Design review of a minibinder against an HTH gntR-type domain-containing protein

Target sequence: MTETESAVTPTNGGGWLRDQVCEALRDRIIDGRLRPGDRLVERDVAEEFGVSRVPVREAIRILLGEGFLHALSPRRIVVRELSGQDVENLFDLREALEVLAARRAAERRTEAQLGELRALLEEARKVTLAGRPERVSRANAAFHHHIVELAGNDMLASALGSLEGRLRWLFQQIDDPGSLWAEHRTLYEAIAAGDADAAADISLRHIRHYRDVAVGLLFDSDAEKDSPS

Starting binder sequence: GGDDDGDDELKRKYRNHFYPEFAELAKKVRKLKRQLAKLAKKGKSNSKKAKKLKRQLRRANSRMRFILAWLLFNPP

Predicted starting complex, target first:
């Protein structure tokens, strides 16, 4: 890197200069020198690197496609950040889908399916007591997957599968696993009883509880965002 | 072809970088919150130490939000 930096004058090559700008900006984002919400201005970047705006604009497009940057508007490009509203929107979608899945599972369960769900609940208990976070996460995911299967709606299963895969990493970091298992047990009991309204209510409270836990993990607990003037 | 394979490998490299960082940040956030709660019980919520811990907490929260946003944009 030093030899290329010291010897190279700006040229109109585009690709090489674009790649240099892109790598430098990406490194700053990855190591935290550019912080979430920081604005990138094409003119300022071009001036800093001693290049035209063309390779800078191209580098920014690459970083947008890679998910490091986000366009708030055509002229306002920032380092990507997850807002409180983004988290609420994600959990709104999850709530709608999971509450329906729980309701349908209670309506459509068979004795054989309940036997499988019960076994998954017991496996989750065992791994929770053993204190192995990755195994706990897999066991809980298997339990939820089975409930969605009981719901008997393939489109619901596809939508939830996509959403769950995106949120699994967050859920691995949120925990009181004992309380999580206890909530799953209560959900199982409502499904086993065929009580669709109870299954839906329990699912709703479960999702909202873990939305609140996620918000507490991702945002300042002093709630500076909750006390606007 | 080859560009697509290279893009997938680079995304996996970034996931391998962010995954453990996210987990360590979550541990750090929980520790910082416990420390702040302890200072609050002692009536020291506005002490110099508490203000430093709050800054560290805000930085960790912000970094976690960036990592999660990137992971949501780039699902496995």
């Amino acid at each position: 890197m030093t030899e290329t930096e010291s010897a190279v004058t700006p040229t109109n090559g585009g690709g090489w200069l674009r790649d240099q700008v892109c790598e430098a900006l990406r490194d700053r984002i990855i190591d935290g020198r550019l912080r979430p919400g920081d604005r990138l201005v094409e003119r300022d970047v071009a001036e800093e690197f001693g290049v035209s705006r063309v390779p800078v604009r191209e580098a920014i497009r690459i970083l947008l496609g890679e998910g490091f940057l986000h366009a708030l508007s055509p002229r306002r490009i920032v380092v990507r950040e997850l807002s409180g509203q983004d988290v609420e929107n994600l959990f709104d979608l999850r709530e709608a889908l999971e509450v329906l899945a729980a309701r349908r599972a209670a309506e459509r369960r068979t004795e054989a399916q309940l036997g499988e769900l019960r076994a998954l609940l017991e496996e989750a208990r065992k791994v929770t007591l053993a204190g192995r976070p990755e195994r706990v996460s897999r066991a809980n995911a298997a339990f939820h997957h089975h409930i969605v299967e009981l719901a008997g709606n393939d489109m619901l299963a596809s939508a939830l599968g996509s959403l769950e895969g995106r949120l699994r990493w967050l859920f691995q970091q949120i925990d009181d696993p004992g309380s999580l298992w206890a909530e799953h047990r209560t959900l199982y009991e409502a499904i086993a009883a065929g009580d669709a309204d109870a299954a839906a209510d329990i699912s709703l409270r479960h999702i909202r509880h873990y939305r609140d836990v996620a918000v507490g993990l991702l945002f300042d607990s002093d709630a500076e965002k909750d006390s606007p003037s | 072809g080859g560009d697509d394979d290279g893009d997938d490998e680079l995304k996996r490299k970034y996931r391998n970088h962010f995954y453990p960082e996210f987990a360590e940040l979550a541990k750090k956030v929980r520790k910082l919150k416990r420390q702040l709660a302890k200072l609050a019980k002692k009536g020291k919520s506005n002490s110099k130490k508490a203000k430093k811990l709050k800054r560290q907490l805000r930085r960790a929260n912000s970094r976690m939000r960036f990592i999660l946003a990137w992971l949501l944009f780039n699902p496995p």

All structures and changes in binding described here are computational predictions, not experimental observations.

The first mutant changes the binder's tryptophan 70 to phenylalanine. Trp70, in the second helix, lies against the target's Gly67 and Phe68 and hydrogen bonds to the backbone of Glu66. Once this mutation is made, the predicted interaction weakens. Phe70 keeps only the contact with the target's Phe68, and the binder's Phe73 loses touch with Glu66 and Gly67. The smaller ring lacks the indole NH, so it probably anchors this end of the helix less well. The starting design remains the current lead.

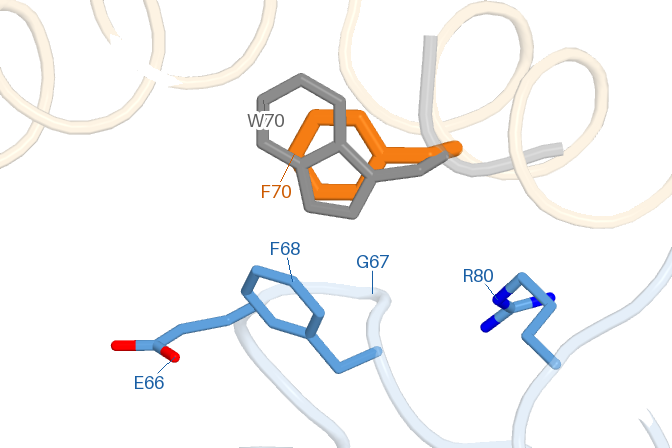
Tryptophan 70 to phenylalanine beside target Glu66, Gly67, Phe68 and Arg80, with the old side chain gray, the new one orange and the target's residues blue. Only one of the repeated predictions is pictured each time, with dashes for its possible hydrogen bonds; the text counts only contacts that most of the models share.

Next come alanine 23 to leucine and phenylalanine 73 to isoleucine. Ala23, in the first helix, grazes the target's Gln173, while Phe73, in the second, covers its Gly65, Glu66, Gly67 and Arg80. Compared with the current lead, this mutant ranks lower for predicted binding. Leu23 still only grazes Gln173, and Ile73 retains just Gly67 and Arg80. A flat ring may suit this glycine-rich surface better than a branched chain, though either mutation could be responsible.

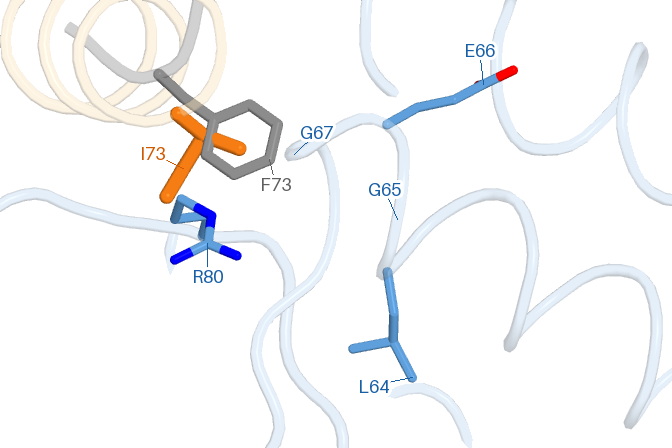
Phenylalanine 73 to isoleucine, with target Gly65, Glu66, Gly67 and Arg80.

Another mutant pairs tyrosine 19 to leucine with arginine 65 to tyrosine. Tyr19, in the first helix, contacts and hydrogen bonds to the target's Trp169. Arg65, in the second, rests against the target's Leu82, Leu218 and Phe219 and bonds to the Leu218 backbone. The mutant is predicted to engage the target far less strongly than the current lead. It cannot be placed reliably on the target, so there are no new contacts to interpret or to divide the blame.

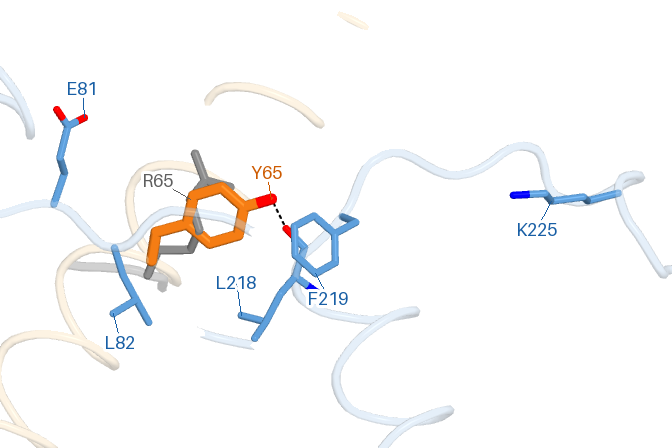
Arginine 65 to tyrosine, with target Glu81, Leu82, Leu218 and Phe219.

Phenylalanine 18 to histidine alters a first-helix residue that leans on the target's Phe68. For predicted binding, the mutation is highly detrimental. Again the modelled arrangement is too uncertain to read. A more polar ring may be a poor partner for the hydrophobic Phe68, but the old contact hardly explains so large a drop.

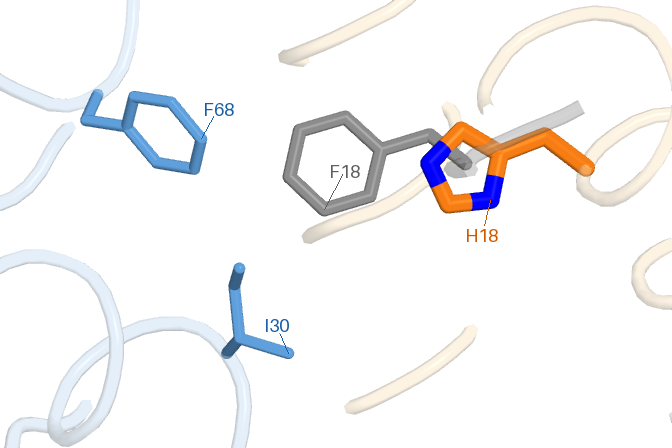
Phenylalanine 18 to histidine, with target Ile30 and Phe68.

Asparagine 61 to glutamine and alanine 69 to glycine both fall in the second helix. Asn61 hydrogen bonds to the backbone of the target's Leu217 and Asp220 and touches Leu218 and Phe219, while Ala69 sits against its Arg80, Glu81 and Leu82. Predicted affinity goes up, and this mutant becomes the current lead. Gln61 keeps the old contacts and adds backbone bonds to Gly216 and Phe219. Gly69 makes only faint contact, and the binder's Arg65 gains a backbone-to-backbone bond with the target's Leu82. The longer amide may reach the target's backbone more easily, and losing a methyl may let the helix settle closer, but neither effect is isolated.

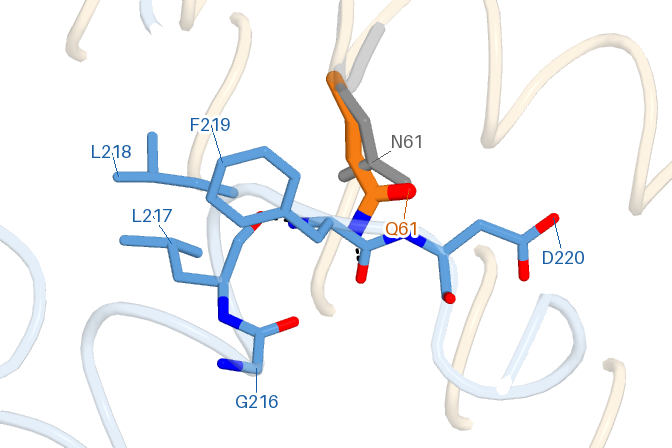
Asparagine 61 to glutamine, with the target stretch from Gly216 to Asp220.

Arginine 63 to glutamine replaces a second-helix side chain that hydrogen bonds to the backbone of the target's Ile29 and Ile30. With this mutation in place, the predicted interaction stays about as strong as in the current lead. Gln63 keeps the bond to Ile30, which suggests that a neutral donor is enough and the charge is dispensable. The lead retains Arg63.

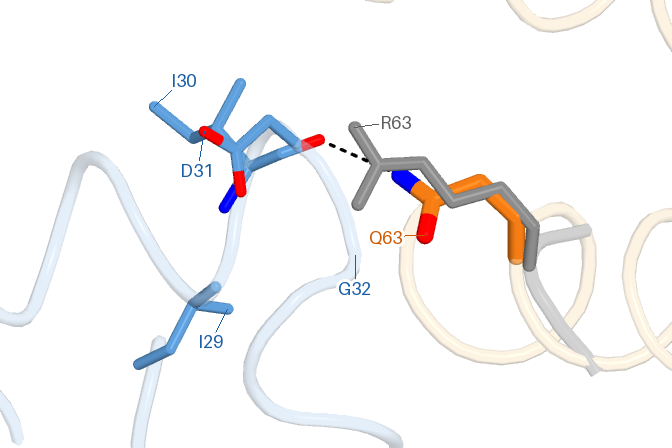
Arginine 63 to glutamine, with target Ile29, Ile30, Asp31 and Gly32.

Tyrosine 19 to leucine now appears alone. In the current lead, Tyr19 rests on the target's Trp169 and hydrogen bonds to Gln172. The mutant ranks about level with the lead for predicted binding and is not carried forward. Leu19 gives up the bond but still meets Trp169, so hydrophobic contact seems to be what counts. This points to Tyr65 as the likelier problem in the earlier pairing, although that mutant was built on the starting design.

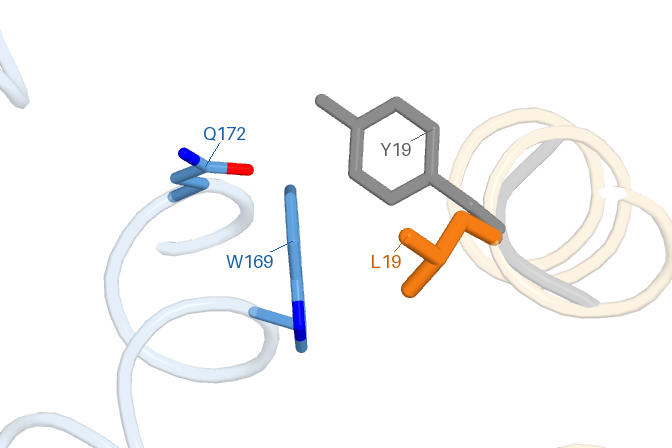
Tyrosine 19 to leucine, with target Trp169 and Gln172.

Arginine 65 to alanine shortens a residue that now forms a salt bridge with the target's Glu81, lies along Leu82 and Phe219, and bonds to the backbone of Leu82 and Leu218. The mutant is expected to hold the target less tightly than the current lead. Ala65 touches only Phe219. Arginine's flexible hydrocarbon stem and charged tip appear to serve this mixed site together, a combination that neither alanine nor tyrosine offers.

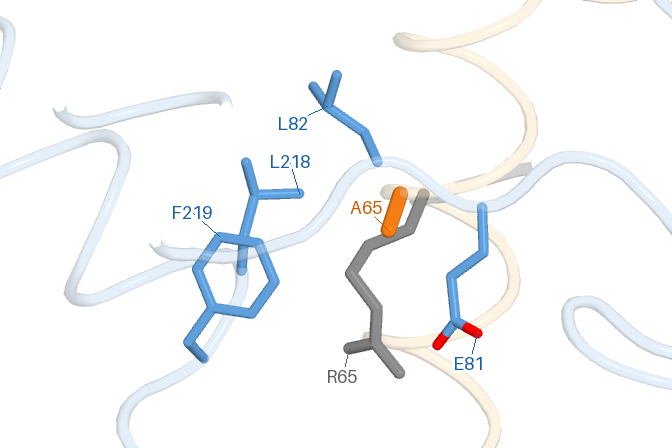
Arginine 65 to alanine, with target Glu81, Leu82, Leu218 and Phe219.

The next mutant combines glutamine 61 to phenylalanine with proline 75 to glutamate. Gln61 bonds to the target's backbone between Gly216 and Asp220, and Pro75, in the binder's tail, touches the target's Arg166. For predicted binding, the pair is detrimental. Phe61 lies against the same stretch without hydrogen bonding, while Glu75 keeps Arg166 and adds a salt bridge to Arg168. The lost backbone bonds plausibly outweigh the new charge pair, though a contribution from replacing the proline cannot be excluded.

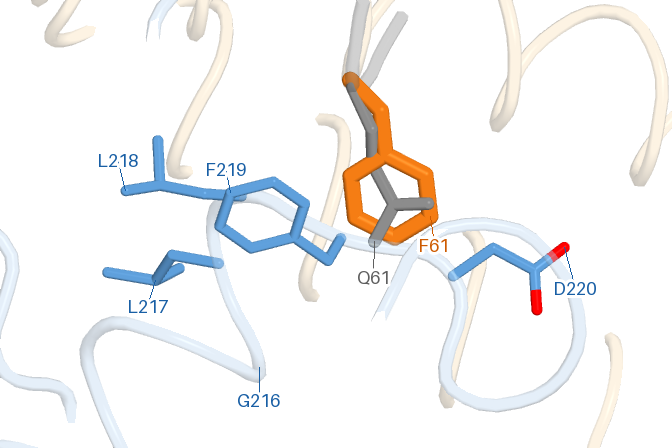
Glutamine 61 to phenylalanine, with the target stretch from Gly216 to Asp220.

Phenylalanine 22 to leucine changes a first-helix residue that contacts the target's Trp169, Leu170 and Gln173. Predicted affinity rises, making this the current lead, with Gln61 and Gly69 retained. Leu22 touches only Trp169, but the binder's Ala26 and Met64 now reach that ring too, and its Leu68 meets the target's Leu167. The smaller side chain may let both helices close around Trp169, apparently making up for the binder's Phe18 losing contact with the target's Ile30 and Phe68.

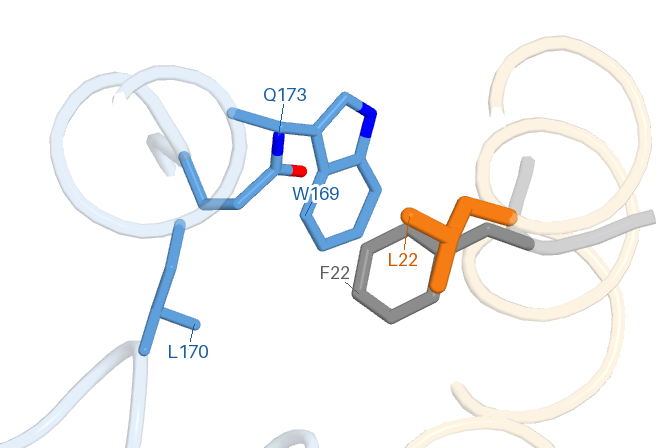
Phenylalanine 22 to leucine, with target Trp169, Leu170 and Gln173.

Tryptophan 70 to glutamate returns to the indole that covers the target's Gly67 and Phe68 and bonds to the Glu66 backbone. Once the mutation is made, the predicted interaction is severely undermined. Glu70 touches only Phe68, and the binder's Leu68, Leu72 and Phe73 all lose contacts. Like phenylalanine, glutamate cannot supply the indole's hydrogen bond, and its negative charge may also be unwelcome near the target's Glu66.

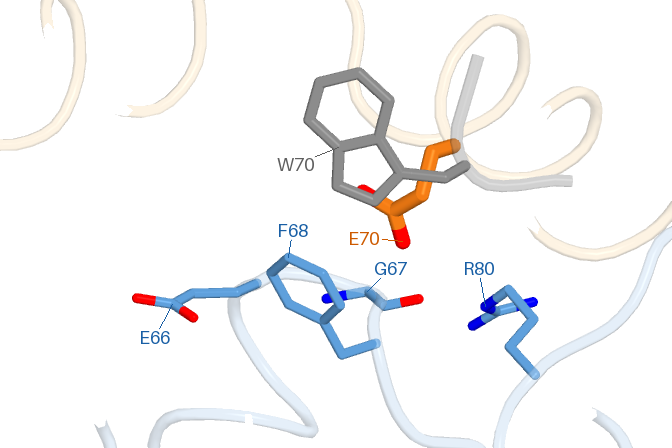
Tryptophan 70 to glutamate, with target Glu66, Gly67, Phe68 and Arg80.

Methionine 64 to alanine comes with phenylalanine 73 to glutamine. Met64, in the second helix, reaches the target's Trp169, Leu217 and Leu218, and Phe73 spans its Gly65 to Gly67 and Arg80. Set against the current lead, the mutant ranks lower for predicted binding. Ala64 merely brushes Leu218, and Gln73 keeps only Arg80. Both mutations remove hydrophobic surface, so either or both could account for the loss.

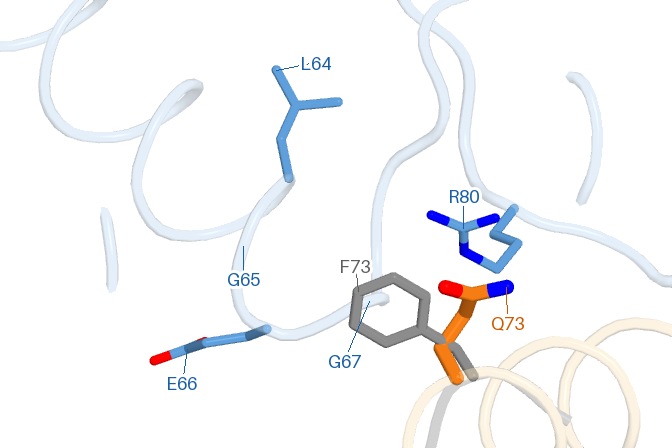
Phenylalanine 73 to glutamine, with target Gly65, Glu66, Gly67 and Arg80.

Arginine 30 to asparagine is paired with phenylalanine 66 to isoleucine. The binder's Arg30, in the first helix, skims the target's Gln173, Ile174 and Leu217. Its Phe66, in the second, nestles among the target's Ile29, Pro36, Phe68 and Val79. The mutant is predicted to bind about as strongly as the current lead, which stays in place. Asn30 remains peripheral, Ile66 meets the target's Val79 and Glu81, and the binder's His17 and Phe18 pick up the target's Ile30. Those gains may offset the ring's lost contacts.

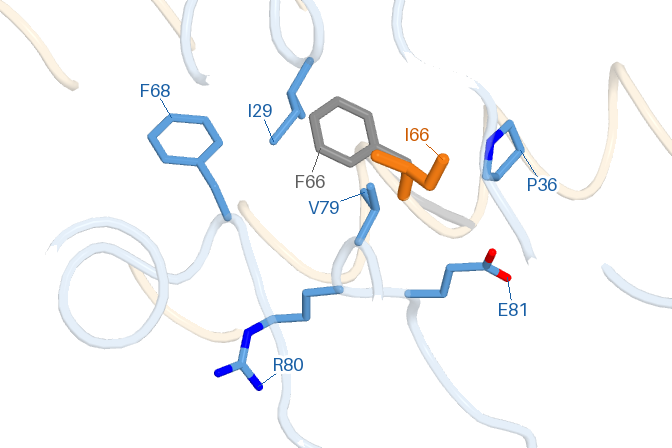
Phenylalanine 66 to isoleucine, with target Ile29, Pro36, Phe68, Val79 and Glu81.

Glutamine 61 to serine shortens a side chain that, in the current lead, bonds to the backbone of the target's Leu217 and Phe219 and touches Leu218 and Phe219. The mutation is detrimental to predicted binding. Ser61 keeps Leu217 and Leu218 but loses Phe219, and a new salt bridge from the binder's Arg30 to the target's Asp175 does not make up the difference. Taken with asparagine and phenylalanine, serine suggests that this position needs both reach and hydrogen bonding.

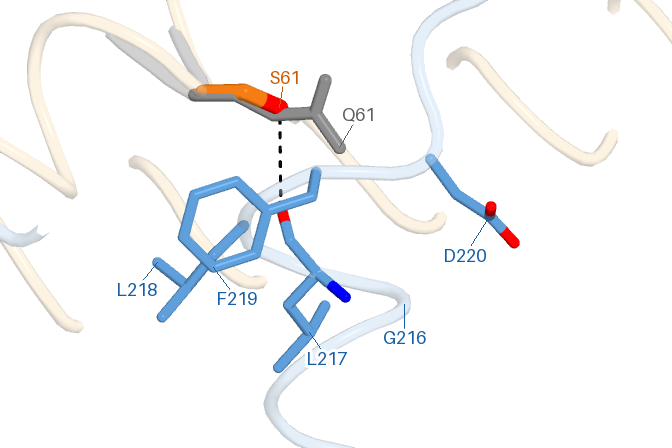
Glutamine 61 to serine, with the target stretch from Gly216 to Asp220.

Arginine 30 to tryptophan is combined with tryptophan 70 to isoleucine. The binder's Arg30 only skims the target, whereas Trp70 holds the target's Glu66 backbone, Gly67 and Phe68. Predicted affinity falls sharply, and the lead is unchanged. Trp30 gains a firmer contact with the target's Leu217, but Ile70 keeps only Phe68, and the binder's Leu68 and Leu72 lose the target's Leu167 and Arg166. The other replacements of Trp70 make its loss the likelier cause, though Trp30 is not tested alone.

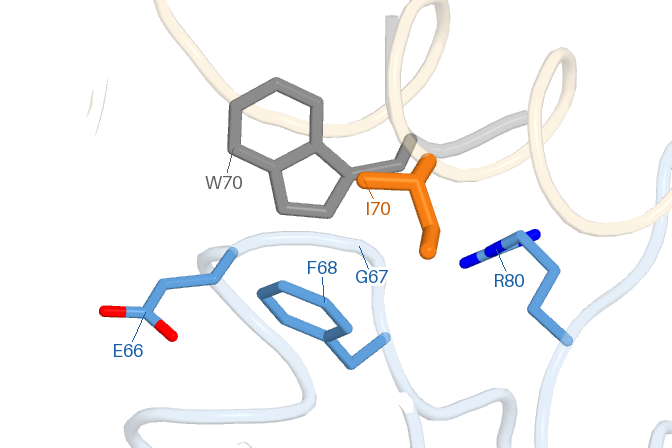
Tryptophan 70 to isoleucine, with target Glu66, Gly67, Phe68 and Arg80.

The best design overall carries phenylalanine 22 to leucine, asparagine 61 to glutamine and alanine 69 to glycine. It ranks far above the starting design for predicted binding, and its interface is modelled with confidence.

Final binder sequence: GGDDDGDDELKRKYRNHFYPELAELAKKVRKLKRQLAKLAKKGKSNSKKAKKLKRQLRRAQSRMRFILGWLLFNPP

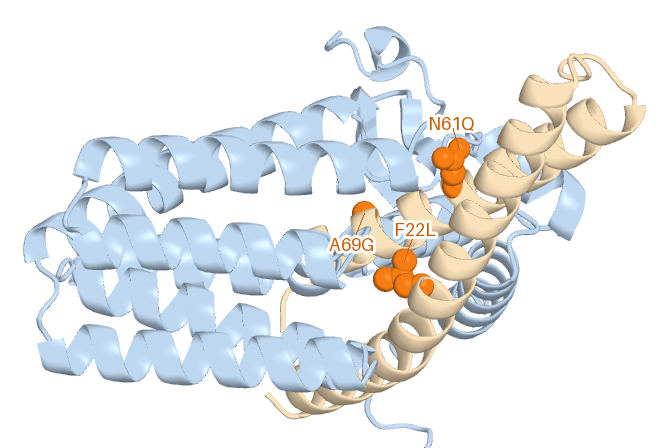
The whole final complex, with the target pale blue, the binder pale orange and the side chains that differ from the start as orange spheres.

The predictions favor a binder whose second helix carries most of the interface. They call for tryptophan at binder position 70 to bond to the target's Glu66 backbone, arginine at 65 to pair with Glu81 while lying along Leu82 and Phe219, and glutamine at 61 to reach the backbone around Leu217 and Phe219. Around the target's Trp169, they favor hydrophobic side chains that leave room for one another, with leucine preferred to phenylalanine at binder position 22. The binder's Met64 and Phe73 look worth keeping, as does Gly69, although each is changed only alongside another mutation. Its Leu68 and Leu72 make hydrophobic contacts but are untested.

There appears to be latitude for leucine at binder position 19, glutamine at 63, and asparagine at 30 together with isoleucine at 66. The predictions argue against replacing Trp70, putting histidine at 18, shortening Arg65, or trading Gln61 for a side chain that is too short or cannot hydrogen bond.